Mutating an antibody Fv against a bacterial DUF2188 domain-containing protein

Target sequence: MTKYEYYVVESSFVARVGLGTTERLMPDGSWEDYPDRWEVLTSGRLLESEEQASAKARQLFELSDKRDAEDRK

Starting antibody: VH: EVQLLESGGGLVQPGGSLRLSCAASGFTFSEYAMSWVRQAPGKGLEWVSAINRNGDRIYYADSVKGRFTISRDNSKNTLYLQMNSLRAEDTAVYYCARTMVRNDTIIELWGRGTLVTVSS VL: QSVLTQPPSVSAAPGQKVTISCSGSSSLLGYTVFSWYQQLPGTAPKLLIYDSNKRPSGIPDRFSGSKSGTSATLGITGLQTGDEADYYCGTLDASKAQLVFGGGTKLTVL

Here is the predicted structure of the unmutated complex.
Amino acid sequence: MTKYEYYVVESSFVARVGLGTTERLMPDGSWEDYPDRWEVLTSGRLLESEEQASAKARQLFELSDKRDAEDRK
Amino acid sequence: EVQLLESGGGLVQPGGSLRLSCAASGFTFSEYAMSWVRQAPGKGLEWVSAINRNGDRIYYADSVKGRFTISRDNSKNTLYLQMNSLRAEDTAVYYCARTMVRNDTIIELWGRGTLVTVSS
Amino acid sequence: QSVLTQPPSVSAAPGQKVTISCSGSSSLLGYTVFSWYQQLPGTAPKLLIYDSNKRPSGIPDRFSGSKSGTSATLGITGLQTGDEADYYCGTLDASKAQLVFGGGTKLTVL
């Protein structure tokens, strides 16, 4: 089983780090390659669990949706 | 052909300044984070500085903070290192280094290096 | 002091196997991956191993890498006189946002 560490990067997105992988969680629930591993490891805040990562991702997506709705006004 | 070609090295007195350039060719320069790594004569490798693909994240070794400035010009495919307040311990071959496209913490390609000598 | 510690030198005869260690300090964080670089005499370094255990195209499989926690090992089998070089391990020290190299290991093939 692959283990990951989960990070919040600049209060903008959730990323995960494995042994050769760095990935960003997208709104559709998929993980995409994120080549700026340096950024994730040095500016991100390590989350204590996958549950915290999921909860934080939902919060960040909701904030993004609110901004998009306000910009359309 | 993929290449990194450093230039701008030479002899300079302590307290002087020098600007290194690294010309990149054969690949899409703007997709890669870049580093400078130096090697004093007969010594090991010492990482100096790194810059991300867009130039908005920059990192320095403690030994050069406040004296060296890394920069890049993606329209010219060129990486720079401005070196000010040079000291004898800055004497080294300076390598331009390109990271892996999927992991910016690993150097994949090295230039041939340019020698900087800081001496009275 | 050094975040990564390597022996200053190792030696073995042609055809033999050698390992080179890279001991990481406890200050290394999270998932640490290691790279290894070969520097032949008078040349620039070359990437030998990435992601702790993977080889770039063109690197023969007699070169191998492994990691355990914050430490890494480079293995070389079937030693050739052309393997005589300096070998460096490298990693990110995330706590300082700095890339670091070990002090290097000189391999002599006797």
């Amino acid at each position: 089983m692959t283990k990951y560490e989960y990070y919040v990067v600049e209060s903008s997105f959730v990323a995960r780090v494995g042994l050769g992988t760095t990935e960003r969680l997208m709104p559709d629930g998929s993980w995409e390659d994120y080549p700026d591993r340096w950024e994730v490891l040095t500016s991100g805040r390590l989350l204590e669990s996958e549950e915290q990562a999921s909860a934080k991702a939902r919060q960040l997506f909701e904030l993004s949706d609110k901004r998009d709705a306000e910009d359309r006004k | 052909e993929v290449q990194l070609l450093e230039s701008g090295g030479g002899l300079v007195q302590p307290g002087g300044s020098l600007r290194l350039s690294c010309a990149a060719s054969g690949f899409t320069f703007s997709e890669y984070a870049m580093s400078w790594v130096r090697q004093a004569p007969g010594k090991g490798l010492e990482w100096v500085s790194a810059i991300n693909r867009n130039g908005d994240r920059i990192y320095y070794a403690d030994s050069v903070k406040g004296r060296f400035t890394i920069s890049r010009d993606n329209s010219k495919n060129t990486l720079y290192l401005q070196m000010n307040s040079l000291r004898a311990e800055d004497t080294a071959v300076y390598y331009c280094a390109r990271t892996m496209v999927r992991n910016d913490t690993i150097i994949e390609l090295w230039g041939r290096g340019t020698l900087v000598t800081v001496s009275s | 002091q050094s975040v990564l510690t390597q022996p200053p030198s190792v030696s073995a005869a042609p055809g033999q196997k050698v390992t080179i260690s890279c001991s990481g300090s406890s200050s290394l964080l999270g998932y640490t991956v290691f790279s290894w670089y070969q520097q032949l005499p008078g040349t620039a370094p070359k990437l030998l191993i990435y992601d702790s255990n993977k080889r770039p195209s063109g690197i023969p499989d007699r070169f191998s890498g492994s990691k355990s926690g914050t430490s890494a090992t480079l293995g070389i089998t079937g030693l050739q006189t052309g393997d005589e070089a300096d070998y460096y391990c490298g990693t990110l020290d995330a706590s300082k946002a700095q890339l670091v190299f070990g002090g290097g290991t000189k391999l002599t093939v006797l």

The site on this DUF2188 domain-containing protein centers on a helical stretch carrying target R37, W38, E39, L41 and T42, flanked by loop residues L19, P35 and D36. Heavy-chain W47, A50, Y59, D104 and T105 and light-chain L92 and L99 all start out against target W38. Numbering is sequential along each chain.

Every structure and binding effect here comes from computation rather than measurement. Each step is compared with the baseline, the best design so far.

1. What follows from heavy-chain Y to Q at position 59 and D to E at position 104, with light-chain Y to V at position 31? Heavy-chain Y59 rests on target W38, heavy-chain D104 hydrogen-bonds to the target backbone at P35, R37 and W38, and light-chain Y31 covers target K3 to E5, G18 and L19. Predicted binding is far weaker. No reliable pose emerges, though losing two aromatic rings plausibly costs packing.

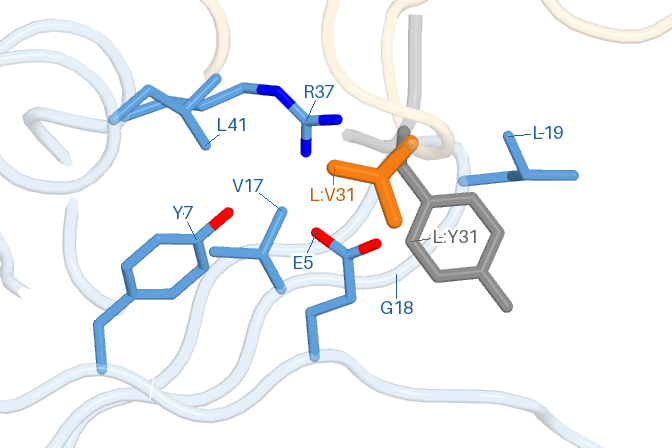
Light-chain Y to V at position 31 is shown near target E5, L19 and R37, with the old side chain gray, the new one orange and target residues blue. The close-ups each come from a single predicted structure, whose polar contacts are dashed; the text counts only contacts that most of the models share.

2. How does the design fare with heavy-chain N to L at position 103 and D to G at position 104, plus light-chain L to Y at position 99? The asparagine grazes target P35 and R37, while the aspartate and leucine both meet target W38. The result is much weaker predicted binding, with no dependable pose. Glycine cannot supply side-chain hydrogen bonds, and tyrosine may crowd target W38.

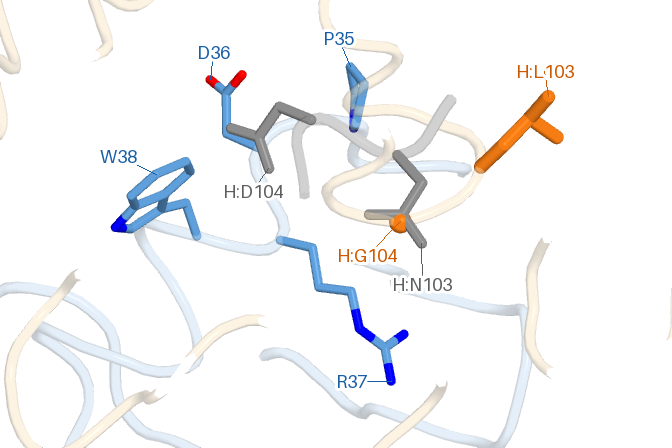
Heavy-chain D to G at position 104 and N to L at position 103 are overlaid on the earlier pose beside target P35 to W38.

3. What about heavy-chain D to Q at position 104, with light-chain Y to T at position 31 and A to V at position 97? The old residues touch target W38, L19 and T42, respectively. Predicted binding weakens, and the antibody's placement is uncertain. Glutamine may be too long for the aspartate's hydrogen bonds, but its effect is not isolated.

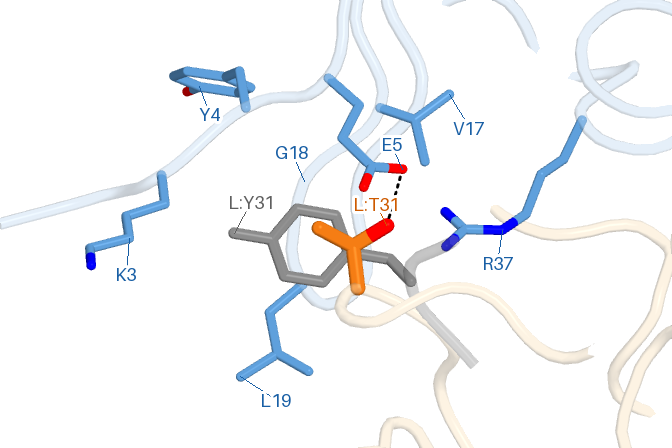
Light-chain Y to T at position 31 appears with target K3, E5, L19 and R37.

4. What happens with heavy-chain R to K at position 57 and T to P at position 105, plus light-chain A to E at position 97? The arginine forms salt bridges with target E10 and E39, the threonine lies against target R37 and W38, and the alanine meets target T42. Binding is predicted to be weaker. Without a trustworthy pose, loop distortion by proline and added negative charge at an acidic site are only possibilities.

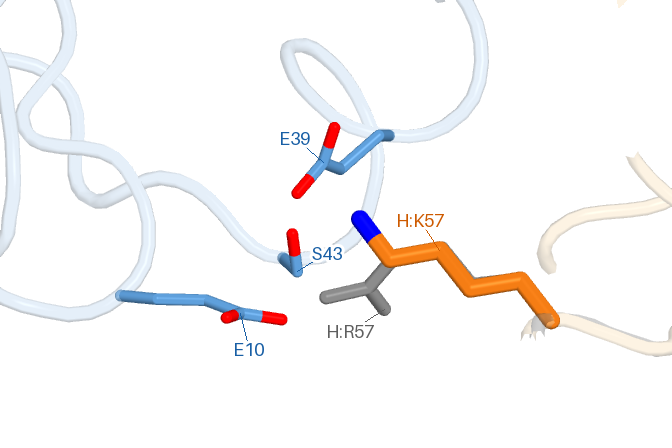
Heavy-chain R to K at position 57 is overlaid on the earlier pose near target E10, E39 and S43.

5. What if the heavy chain takes Y to R at position 59, N to F at position 103 and D to T at position 104? The old residues all lie along target P35 to W38, the asparagine only loosely. Predicted binding is far weaker, and no pose is convincing. Disturbed packing and hydrogen bonding around target W38 may be responsible.

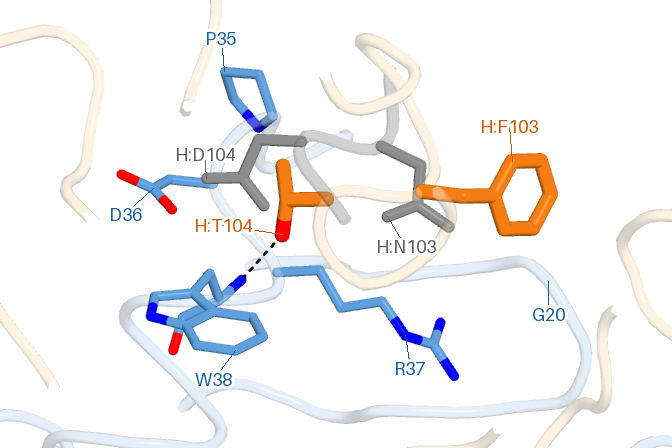
Heavy-chain D to T at position 104 and N to F at position 103 appear beside target P35 to W38.

6. What comes of heavy-chain T to W at position 105, with light-chain D to R at position 51 and A to T at position 94? The threonine contacts target R37 and W38, the aspartate brushes target G20, and the alanine rests on target L41. Much weaker binding is predicted. The new contacts cannot be assigned, but tryptophan may be too bulky for the threonine's space.

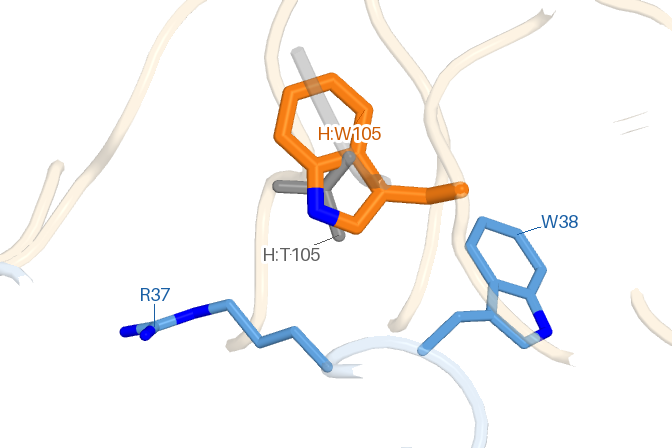
Heavy-chain T to W at position 105 is drawn with target R37 and W38.

7. What does light-chain L to V at position 92 do alone? The leucine spans target W38 and L41. Predicted binding is weaker, so the starting design remains the baseline. Valine still meets target W38 but loses L41, suggesting that leucine's reach matters.

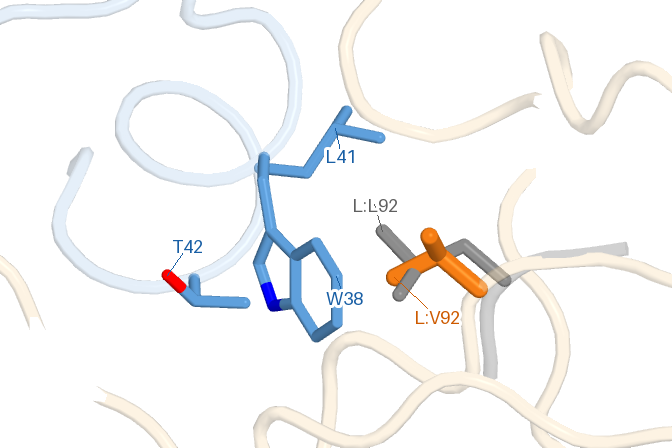
Light-chain L to V at position 92 appears with target W38, L41 and T42.

8. How about light-chain G to R at position 30, where the glycine only skims target E5? Predicted binding is stronger, and this becomes the baseline. The arginine lies against target M1, and light-chain L29 now reaches target L41. Added contact surface probably accounts for the gain.

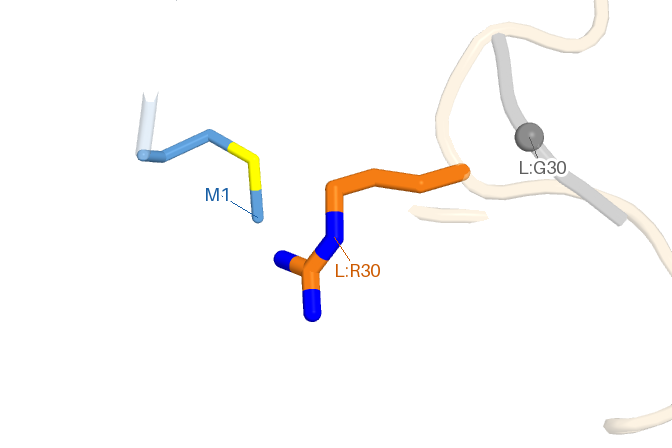
Light-chain G to R at position 30 is shown near target M1, with the old antibody overlaid on the new pose.

9. What follows from heavy-chain R to N at position 57? The arginine pairs with the charges of target E10 and E39. Predicted binding is essentially unchanged, and the baseline keeps arginine. Asparagine only grazes target D36 and E39, so the salt bridges may bring little net benefit, perhaps because pairing charges means stripping water from them.

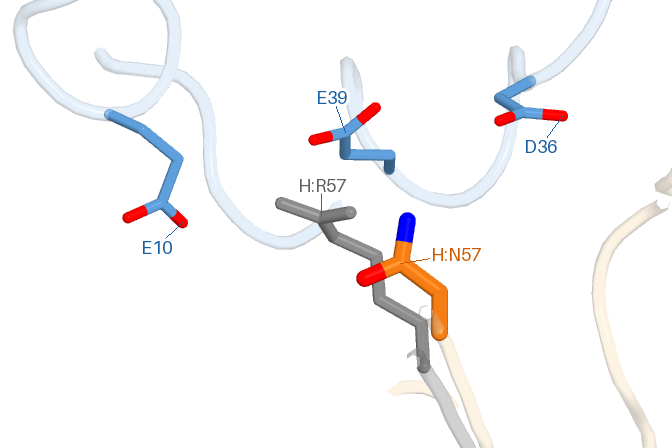
Heavy-chain R to N at position 57 is drawn with target E10, D36 and E39.

10. What happens with heavy-chain D to N at position 104, plus light-chain Y to P at position 31 and T to N at position 32? The aspartate bonds to the target backbone while sitting near the like charge of target D36. The tyrosine now covers target M1, E5, G18 and L19, and the threonine brushes target L19. Binding is predicted to be stronger, and all three mutations enter the baseline. Heavy-chain N104 keeps the bonds to the backbone of target R37 and W38 and adds one to D36. Light-chain P31 makes little contact, but light-chain N32 meets target L19 and takes over the tyrosine's backbone hydrogen bond to target R37. Light-chain R30 gains a hydrogen bond to target Y7 and light-chain D51 a salt bridge to target R37, while light-chain L29 and K67 lose their packing. Relief of charge repulsion is a likely contributor, though the credit cannot be divided.

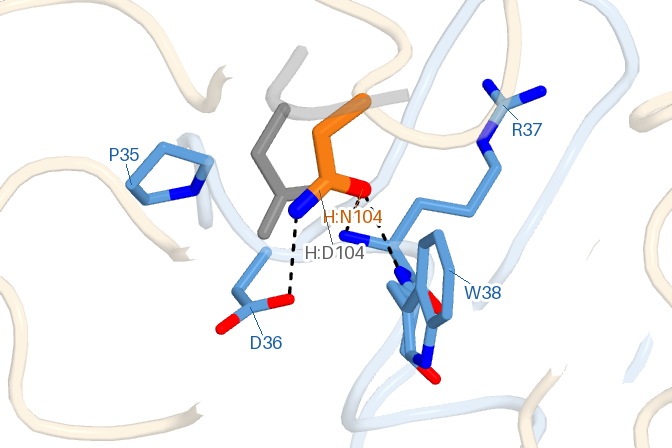
Heavy-chain D to N at position 104 appears beside target P35, D36, R37 and W38.

11. What does light-chain N to S at position 53 do? The asparagine has no lasting contact with the target. Predicted binding stays about level, and the baseline stands. Serine makes no stable contact either, and the bond from light-chain R30 to target Y7 disappears at no evident cost.

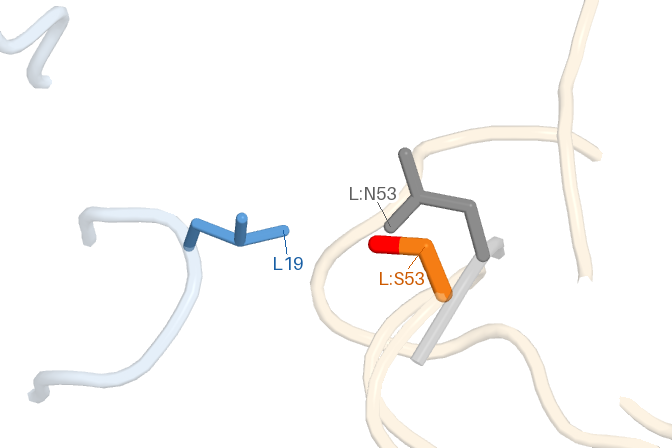
Light-chain N to S at position 53 is shown with target L19.

12. What if light-chain N to S at position 53 comes with light-chain S to N at position 52 and heavy-chain T to S at position 99? None of the old residues consistently touches the target. Stronger predicted binding makes this the baseline. Among the new residues, only light-chain N52 even grazes the target, at L19. Elsewhere, heavy-chain N52 gains a hydrogen bond to target D36. Light-chain N32 meets target L41 and bonds to target R37 through its side chain instead of its backbone, while light-chain D51 loses its salt bridge. Direct contacts at the mutated positions do not explain the gain, which may reflect loops settling differently.

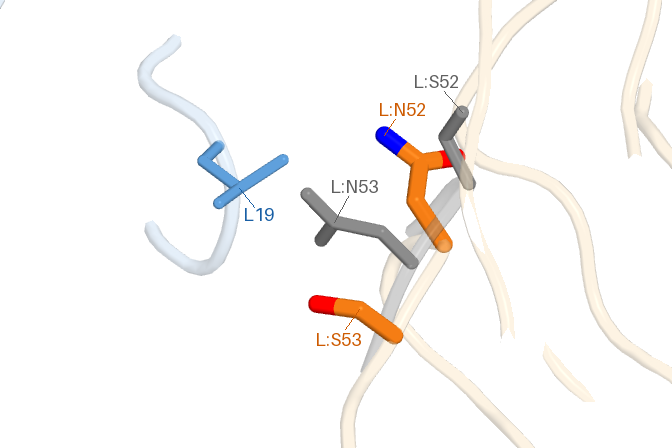
Light-chain S to N at position 52 and N to S at position 53 appear with target L19.

13. How does the design fare with heavy-chain V to Y at position 101 and N to D at position 104, plus light-chain N to Y at position 32? The valine skims target P35, heavy-chain N104 bonds to target D36 and the surrounding backbone, and light-chain N32 engages target R37 and L41. Predicted binding is far weaker. Heavy-chain Y101 finds no stable contact, light-chain Y32 shifts to target V17, and the aspartate again puts negative charge beside target D36. Heavy-chain N52 loses its hydrogen bond, and heavy-chain R57 its packing against target E39. Renewed repulsion would agree with step 10, but light-chain position 32 changes in both steps and may matter too.

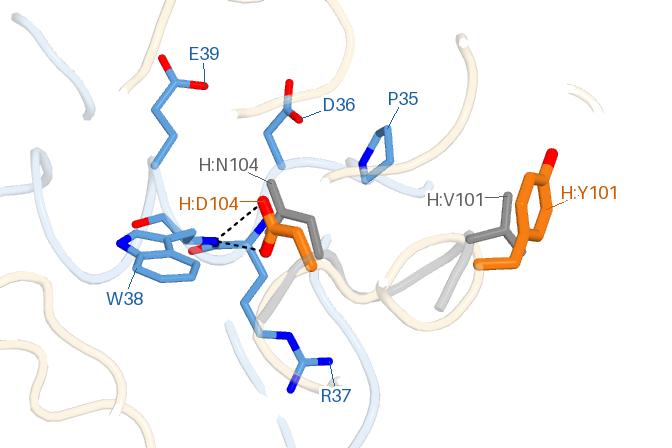
Heavy-chain N to D at position 104 and V to Y at position 101 are drawn with target P35 to E39.

14. What comes of heavy-chain N to D at position 103, with light-chain R to A at position 30 and L to I at position 92? The asparagine rests on target R37, the arginine now pairs with target E5 and bonds to Y7, and the leucine spans target W38 and L41. Much weaker binding is predicted. The aspartate gains a salt bridge to target R37, but alanine hardly reaches target E5, and isoleucine, like valine, misses target L41. Light-chain N32 and V33 also lose contacts. Together these losses apparently outweigh the new charge pair.

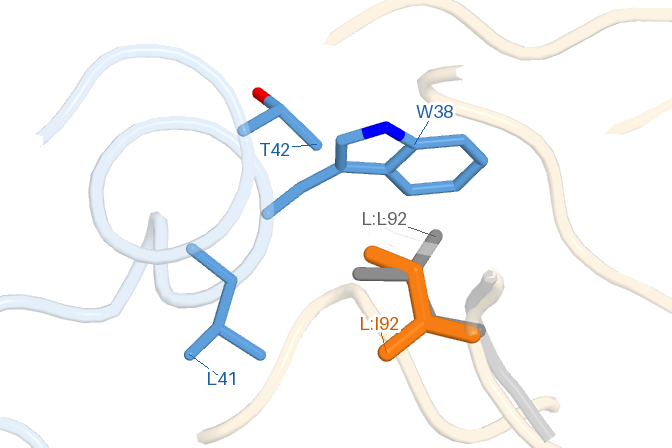
Light-chain L to I at position 92 appears with target W38, L41 and T42.

15. What about heavy-chain T to R at position 105, with light-chain D to K at position 51 and L to P at position 92? The threonine contacts target R37 and W38, the aspartate brushes target L19 and G20, and the leucine meets target W38 and L41. Predicted binding weakens sharply, leaving no reliable pose. Positive charge near target R37 and the loss of leucine's packing are both plausible causes.

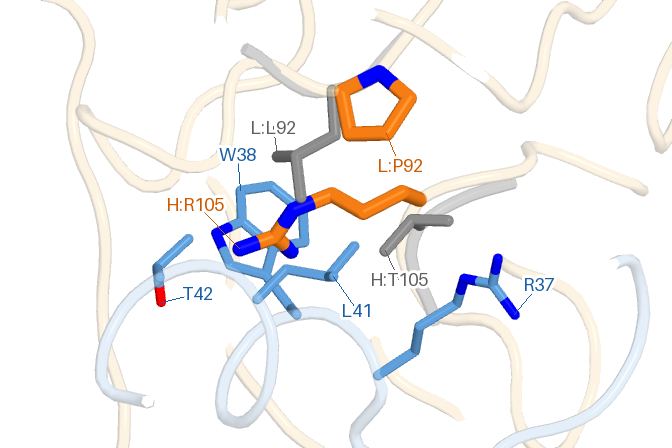
Heavy-chain T to R at position 105 and light-chain L to P at position 92 are overlaid on the earlier pose near target R37, W38 and L41.

16. What follows from heavy-chain N to E at position 52 and N to P at position 104, with light-chain Q to L at position 98? Both asparagines hydrogen-bond to target D36, and the glutamine grazes target W38. Predicted binding is far weaker, and the pose is unresolved. Glutamate may repel target D36, while proline lacks the hydrogen-bond donors that asparagine offers.

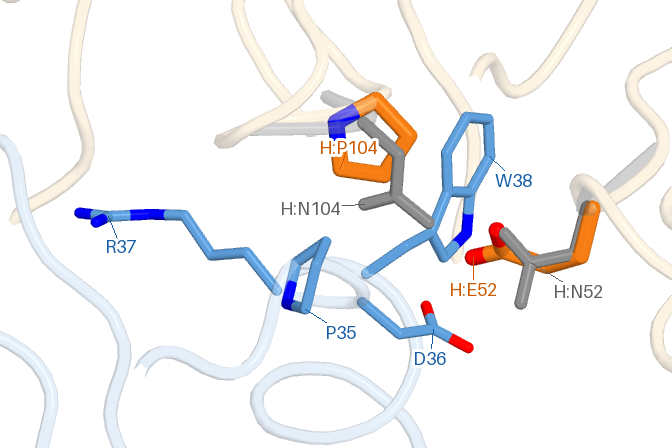
Heavy-chain N to P at position 104 and N to E at position 52 are overlaid on the earlier pose beside target P35 to W38.

The best design overall is the baseline from step 12. It carries the new residues S99 and N104 in the heavy chain and R30, P31, N32, N52 and S53 in the light chain. Its predicted binding is far stronger than that of the start, and its modelled interface is of moderate confidence.

Final antibody: VH: EVQLLESGGGLVQPGGSLRLSCAASGFTFSEYAMSWVRQAPGKGLEWVSAINRNGDRIYYADSVKGRFTISRDNSKNTLYLQMNSLRAEDTAVYYCARSMVRNNTIIELWGRGTLVTVSS VL: QSVLTQPPSVSAAPGQKVTISCSGSSSLLRPNVFSWYQQLPGTAPKLLIYDNSKRPSGIPDRFSGSKSGTSATLGITGLQTGDEADYYCGTLDASKAQLVFGGGTKLTVL

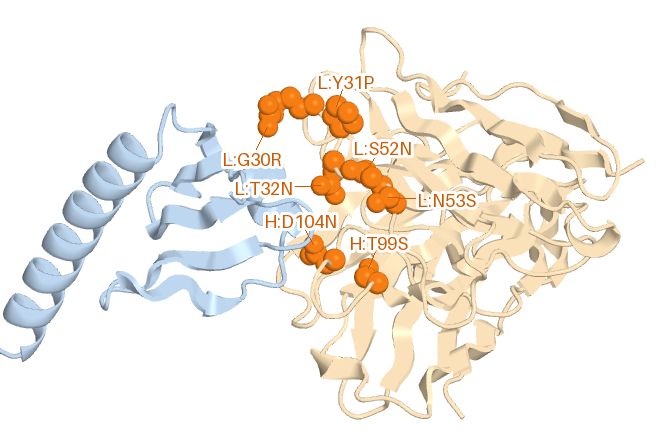
The whole final complex shows the target in pale blue and the antibody in pale orange, with side chains that differ from the start as orange spheres.

The predictions favor a binder that surrounds target W38 with aromatic and nonpolar surface, supplied here by heavy-chain W47, A50, Y59 and T105 and light-chain L92 and L99. Light-chain position 92 appears to need leucine's reach to cover target L41 as well. Small nonpolar side chains complete the patch, with light-chain V33, A94 and A97 against target L19, L41 and T42.

Around that core, the predictions favor compact, neutral hydrogen-bonding groups: asparagine at heavy-chain position 104 for target D36 and the adjoining backbone, at heavy-chain position 52 for target D36, and at light-chain position 32 for target R37. Arginine is preferred to glycine at light-chain position 30, where it ends up engaging target E5 and Y7, whereas the salt bridges of heavy-chain R57 seem dispensable.

The predictions argue against shortening light-chain L92. Less certainly, since these mutations come only in groups, they also disfavor negative charge beside target D36, bulky side chains at heavy-chain position 105, and proline at heavy-chain positions 104 and 105 or light-chain position 92.